# Side-chain changes in a minibinder against RlpA

The starting design was a 63-residue minibinder modelled against the probable endolytic peptidoglycan transglycosylase RlpA from an unclassified Leptolyngbya. All structures and binding outcomes here were computed, and none was measured.

Target, possibly one domain of the protein: MPALEANPAGLTPQISGDGDIAAAQLEGQTVFVLPEDIYGPYADHPALTVAHWVNNLRDALDAPPLDPSPIHMVAEGLGETSQKLEGIASWYGPYFHGRQTATGEIFDQHDLTAAHKTLPFDTTLKVRNLLNDKTVVVRINDRGPYIGDRSLDLSYAAAQCLGAEEIGLIPYEATILAEGIPRAWQGDAVAIR

Starting binder: MNLPERIRIIVDVHKEPHAAHVRMRVFDADTGELVYAAKDTVYDPNNDELIEEVIRAMLEELQ

In silico complex, binder last:
Amino acid sequence: MPALEANPAGLTPQISGDGDIAAAQLEGQTVFVLPEDIYGPYADHPALTVAHWVNNLRDALDAPPLDPSPIHMVAEGLGETSQKLEGIASWYGPYFHGRQTATGEIFDQHDLTAAHKTLPFDTTLKVRNLLNDKTVVVRINDRGPYIGDRSLDLSYAAAQCLGAEEIGLIPYEATILAEGIPRAWQGDAVAIR
Amino acid sequence: MNLPERIRIIVDVHKEPHAAHVRMRVFDADTGELVYAAKDTVYDPNNDELIEEVIRAMLEELQ
Repeated sequence: MPALEANPAGLTPQISGDGDIAAAQLEGQTVFVLPEDIYGPYADHPALTVAHWVNNLRDALDAPPLDPSPIHMVAEGLGETSQKLEGIASWYGPYFHGRQTATGEIFDQHDLTAAHKTLPFDTTLKVRNLLNDKTVVVRINDRGPYIGDRSLDLSYAAAQCLGAEEIGLIPYEATILAEGIPRAWQGDAVAIR
Repeated sequence: MNLPERIRIIVDVHKEPHAAHVRMRVFDADTGELVYAAKDTVYDPNNDELIEEVIRAMLEELQ
């Protein structure tokens, strides 16, 4: 893979318009395609899995990681609305893991979810950490926080995506996402076949 | 919010050395099903006034 060693920052994730085929490309060439029966923390999310593998390769070759939110949004057919919110976010994890959220779901600190005091459940947000410009896509499935000038409480996994797990509190901007007609990366991902 | 006419509210405060975790759960008193929940964490576990403020804010969301 001499081309990859020469240009690791050119490695990008791709997903087909129907979300079934996830691949990594370099300079218009397919480097790998995800196997159909994958396992791991993102087994149900081919887009997140391929972005994770791409970022592991980039890191091994001293290239900066890509933001996975764009491919995540494409895979789920989500687009930005004009509705934004901002504030201070915290995160929650170990104590609440395995307990019911406000929707009755079992909180899994490794899912990409968040709590908000008033947003409708299943609202999807693209959250940006204003300290480092990292982003993550989360679904609202819980209520809180109520004090400390905080307006969003992230899962541990979401905080990790934002680089916020050590600092604890971050200033954020979030954009409400909505379903739209997908603008898939169909050309490159389909060409892999 | 569309709560049942009869509810049971359970508030739990769990203290750790550096935090107090607060859970409120609201059940339908007739069916026993969870109909609402809320949570927060206070990073001063000995600040009872702040813990009480969290509980008050949670209860106000039910009205």

The binder's first two strands faced the target's helical Y95 and F96. Its third strand ran beside the target loop containing Y146 and I147, and its helix covered those two residues and reached the target's K117. Each variant was built on, and compared with, the best design so far, called the reference. Every change below is in the binder.

## The helix and third strand

The M58Y variant was predicted to be less able to bind than the reference. The binder's helical M58 had rested against the target's Y146. With tyrosine there, the model found no reliable placement for the binder, perhaps because a rigid ring fitted less easily than flexible methionine.

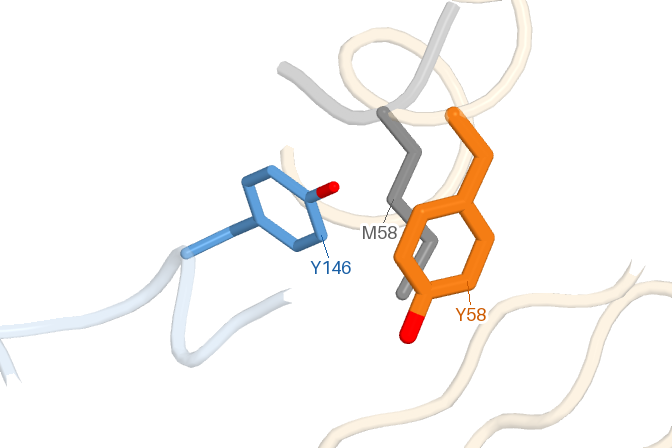
M58Y beside the target's Y146, with the old side chain in gray, the new one in orange and target residues in blue. Each close-up shows one of several predicted models, with close polar atoms joined by dashes; some don't hold up in repeat predictions, and the text doesn't count them.

A37Q underperformed the reference in predicted binding. The small A37, on the binder's third strand, had sat against the target's A102. Glutamine left the binding geometry uncertain, and its extra length may have been hard to accommodate.

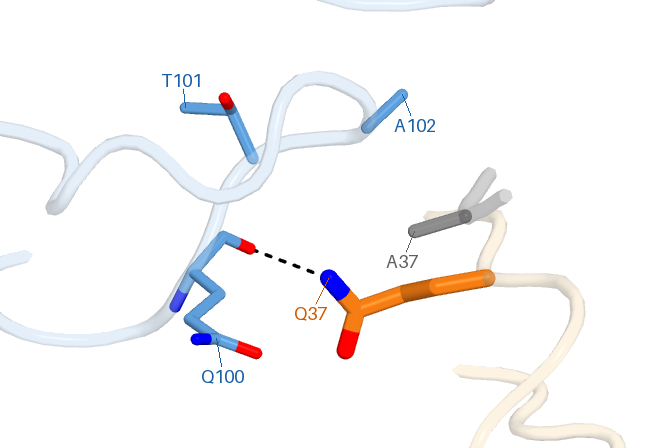
A37Q with the target's Q100, T101 and A102.

V42A seemed not to matter for modelled binding, and the reference was kept. Valine at this third-strand position only grazed the target's I147, as did alanine, so there was apparently little to lose.

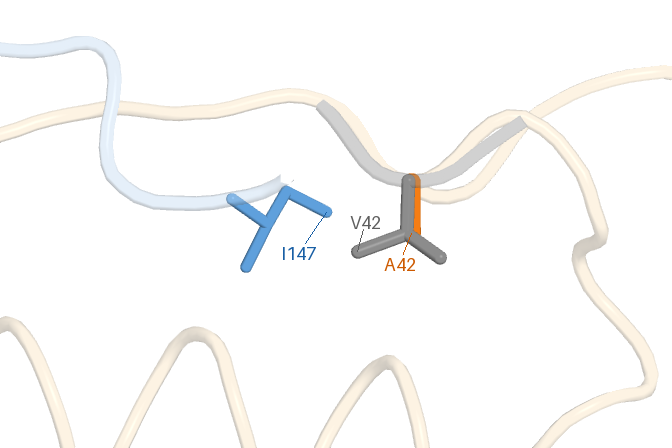
V42A beside the target's I147.

## The aromatic patch and charged contacts

Predicted affinity declined with H21R. On the binder's second strand, H21 had lain against the target's Y95 and F96, and the arginine variant could not be placed with confidence. A compact ring may suit this aromatic patch better than a long, positively charged chain.

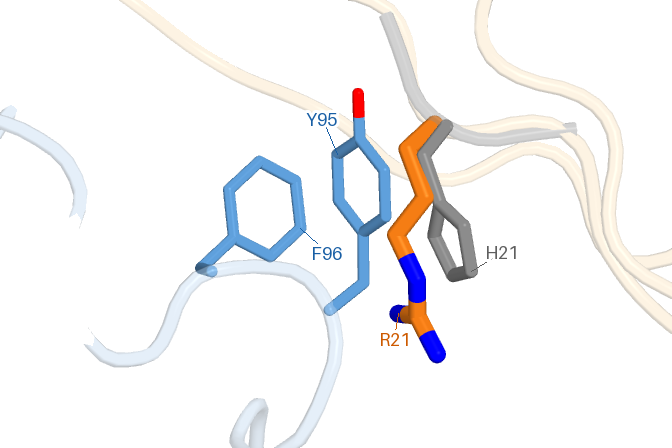
H21R laid onto the earlier design's pose, with the target's Y95 and F96.

With D40N, computed binding went down. The binder's third-strand D40 had packed against the target's P145 and Y146, hydrogen-bonded to the backbone of Y146 and I147, and formed a salt bridge with R150. Asparagine has nearly the same shape but no charge, and it yielded no dependable complex. The attraction to R150 probably outweighed any repulsion from the target's nearby D153.

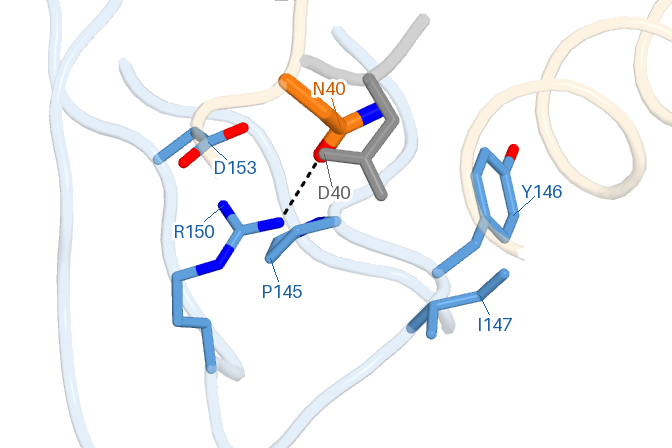
D40N with the target's P145, Y146, I147, R150 and D153.

The K39S variant was expected to bind less well. The binder's neighbouring K39 had laid its chain against the target's Y92 and F96 and paired its charge with D153. Serine has neither the reach nor the charge for this, which may explain why no clear binding mode emerged.

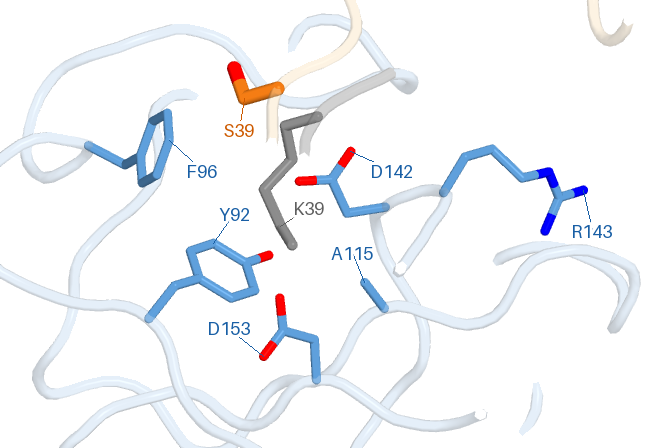
K39S with target residues including Y92, F96 and D153.

E61N fell short of the reference in predicted binding. Near the end of the binder's helix, E61 had touched the target's K117 and formed a salt bridge with it. Asparagine, both shorter and neutral, left the complex poorly defined, and this variant could not separate length from charge.

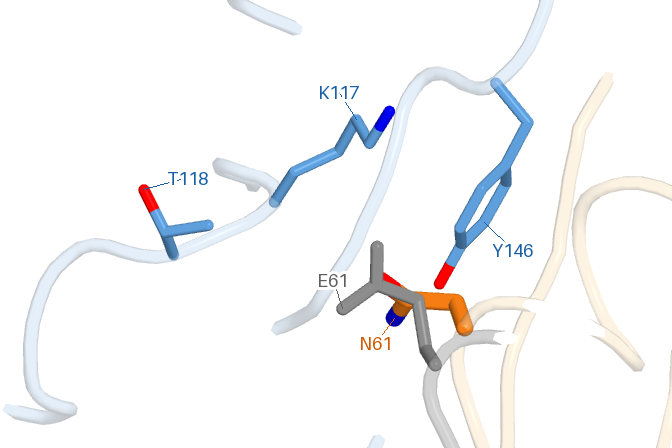
E61N with the target's K117, T118 and Y146.

## The second strand and the central contacts

R23Y seemed to help modelled binding greatly, and it became the reference. The binder's second-strand R23 had packed against the target's Y95, F96 and R99, bringing positive charges close together. Tyrosine kept the R99 contact and hydrogen-bonded to the backbone of the target's Q100. Relief of repulsion and the new bond plausibly both contributed. Nearby, the binder's Y36 took over from A37 against the target's A102.

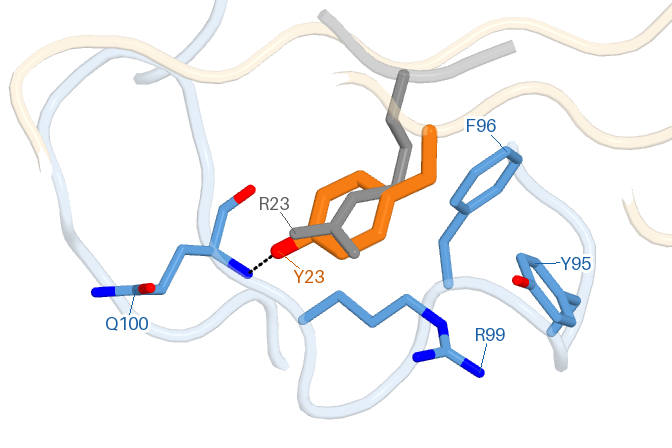
R23Y with the target's Y95, F96, R99 and Q100.

Predicted affinity dropped when Y36E, V42L and M58Y were combined, so none was kept. On the binder's third strand, glutamate only brushed the target's A102 and R143, which Y36 had packed against, while leucine made fuller contact with I147. The helical Y58 lay against the target's Y146, showing that tyrosine could be placed there in this background. Despite some new contacts along the strand, the binder's D40 lost its packing on P145 and Y146 and its hydrogen bond to I147. That disturbance may have mattered, but no individual change could be blamed.

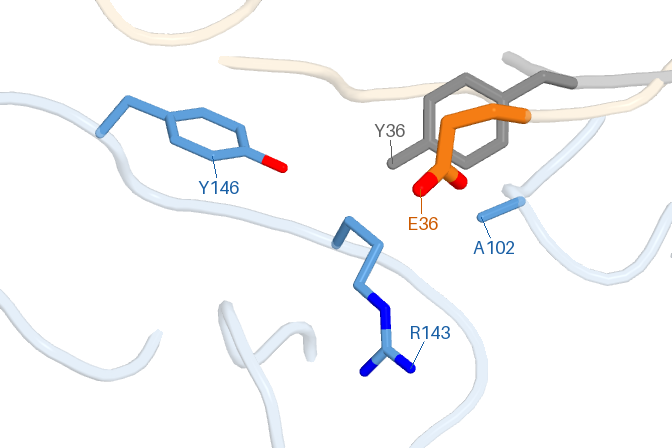
Y36E with the target's A102, R143 and Y146.

D40M sent computed binding far below the reference, with no trustworthy placement. Methionine could reproduce neither aspartate's salt bridge to the target's R150 nor its hydrogen bonds to the loop backbone. Hydrophobic bulk appeared to be a poor substitute.

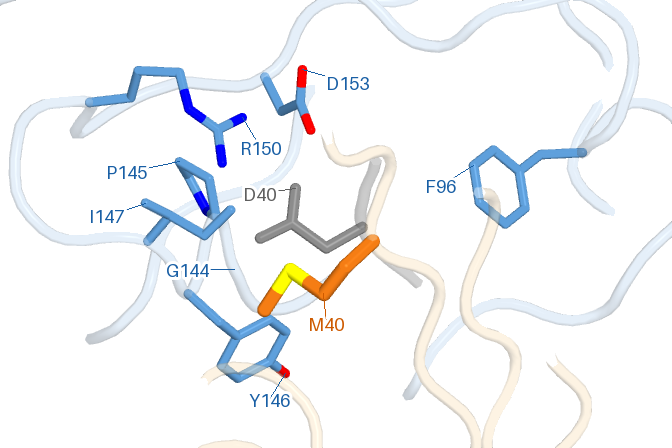
D40M laid onto the earlier design's pose, with target residues including Y146, I147 and R150.

## Around the target's Y146

The A38D variant was predicted to be better able to bind, and it became the reference, retaining R23Y. Alanine on the binder's third strand had simply rested against the target's Y146. Aspartate kept that contact and added a hydrogen bond to it, a good match for a residue offering both a ring and polar groups. The binder's K39 also gained contact with the target's D142 and a hydrogen bond to the R143 backbone, so the benefit may have spread along the strand.

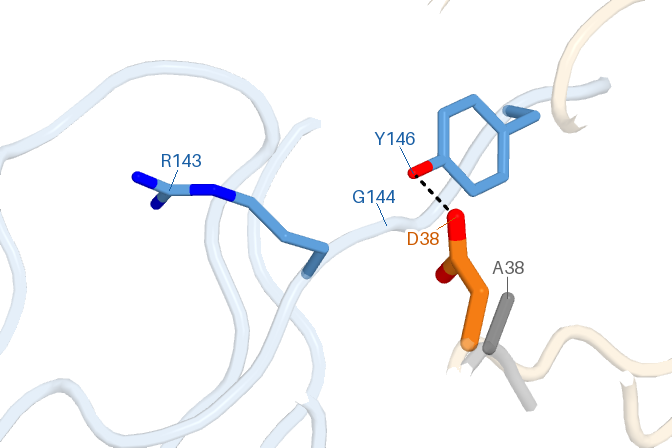
A38D with the target's R143, G144 and Y146.

Together, V42T, A57G and E61Q outperformed the reference in predicted binding, and all three were carried forward. The binder's T42 packed against the target's I147, as valine had in that reference, while glycine in the helix gave up most of alanine's contact with Y146. Glutamine stayed against Y146 and exchanged the K117 salt bridge for a hydrogen bond to that target residue's backbone. The binder's D38 also came near the similarly charged D142 of the target.

No change could be credited alone. Still, a negative charge at binder position 61 was dispensable here, which suggested that asparagine had earlier lacked the reach of glutamate and glutamine.

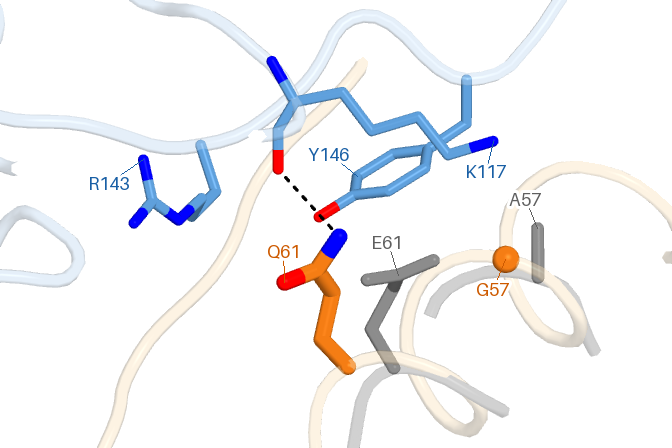
E61Q and A57G with the target's K117, R143 and Y146.

## The edges and middle of the interface

H14D seemed to make no difference to modelled binding and was not adopted. On the binder's first strand, histidine had touched the target's Y95, and aspartate did so too while adding a hydrogen bond. The contacts did not explain why this brought no gain.

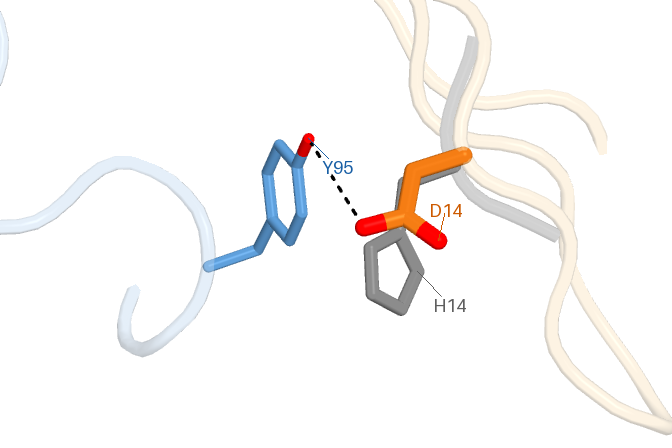
H14D beside the target's Y95.

Predicted affinity fell sharply with D40F, and the binder had no convincing position on the target. Phenylalanine removed the charge paired with the target's R150 and the group hydrogen-bonded to the Y146 backbone. Alongside asparagine and methionine, it pointed to a site needing a small, negatively charged residue.

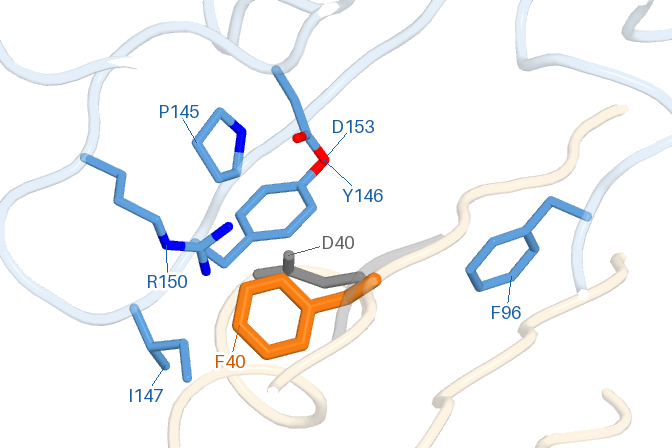
D40F laid onto the earlier design's pose, with target residues including P145, Y146 and R150.

With E53N, computed binding stayed about level, and the reference stood. The binder's helical E53 had packed against the target's I147, which the shorter asparagine scarcely reached. A hydrogen bond appeared between the binder's T41 backbone and the target's R150, possibly offsetting that loss.

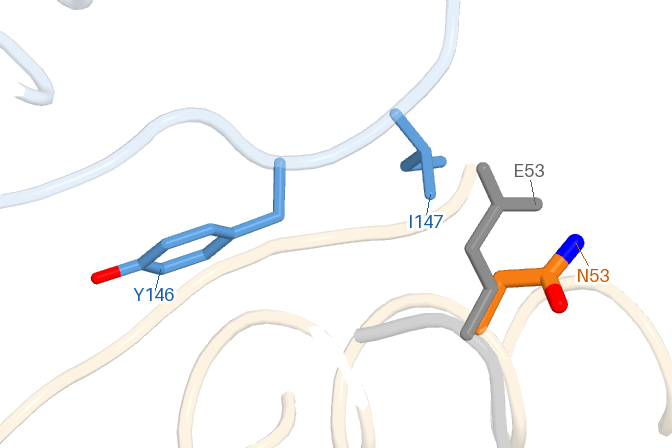
E53N with the target's Y146 and I147.

The variant combining V22M, K39W and D40F was expected to be far less able to bind, and it gave no reliable complex. The binder's second-strand V22 had only skimmed the target's F96, whereas K39 and D40 had supplied the salt bridges to D153 and R150. Aromatic rings could replace neither charge. D40F had been very damaging alone, so the effects of the other changes remained unknown.

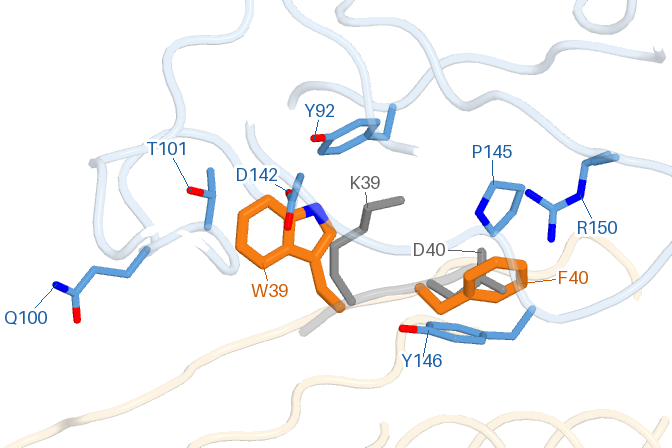
K39W and D40F laid onto the earlier design's pose, with target residues including Y92, D142, Y146 and R150.

D38P, M58V and Q61I together fell far behind the reference in predicted binding, leaving the binder's placement unresolved. All three binder positions had touched the target's Y146. Proline removed the side chain that hydrogen-bonded to it and may have distorted the strand. Valine and isoleucine are branched near the backbone and less favorable in helices, and isoleucine could not repeat glutamine's bond to the target's K117. Their separate effects could not be resolved.

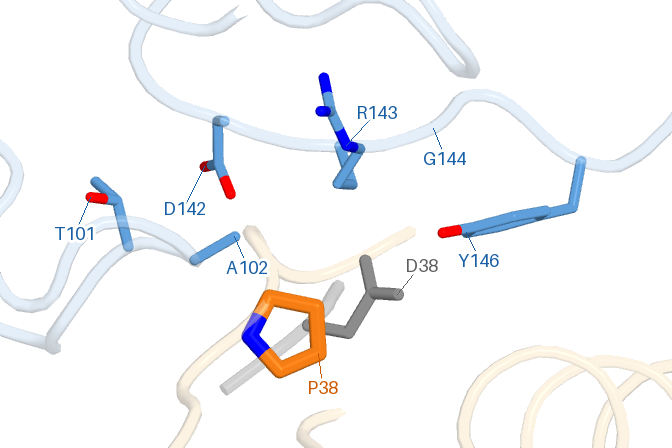
D38P laid onto the earlier design's pose, with target residues including D142, R143 and Y146.

## What this target wants

The best design overall carried R23Y, A38D, V42T, A57G and E61Q. Its interface was modelled confidently, and it was predicted to bind far better than the starting design.

Final binder: MNLPERIRIIVDVHKEPHAAHVYMRVFDADTGELVYADKDTTYDPNNDELIEEVIRGMLEQLQ

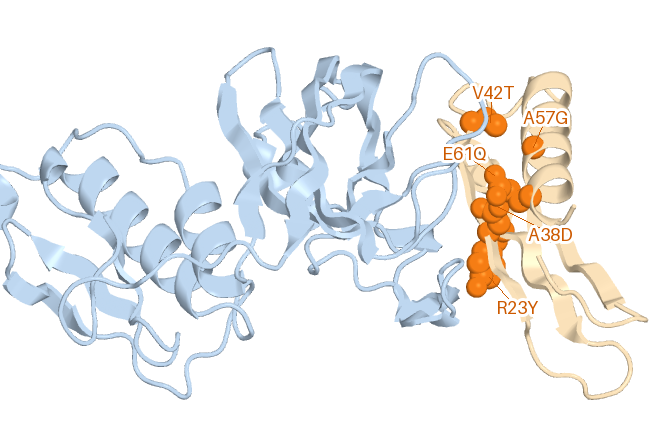
The whole final complex, with the target in pale blue, the binder in pale orange and side chains that differ from the start as orange spheres.

The predictions favored a third strand carrying D38, K39 and D40: a hydrogen-bonding partner for the target's Y146, a long positive side chain reaching past Y92 and F96 to D153, and a short acid engaging R150 and the loop backbone. On the binder's second strand, they favored histidine at 21 against the aromatic patch and tyrosine at 23 beside the target's R99 and Q100. In the helix, they supported methionine at 58 against the target's Y146 and a polar side chain at 61 long enough to reach K117.

Binder positions 14, 42 and 53 tolerated the single changes tried. The predictions argued against arginine at 21 or 23, glutamine in place of the small alanine at 37, short neutral residues at 39 or 61, and above all a bulky hydrophobic residue in place of D40.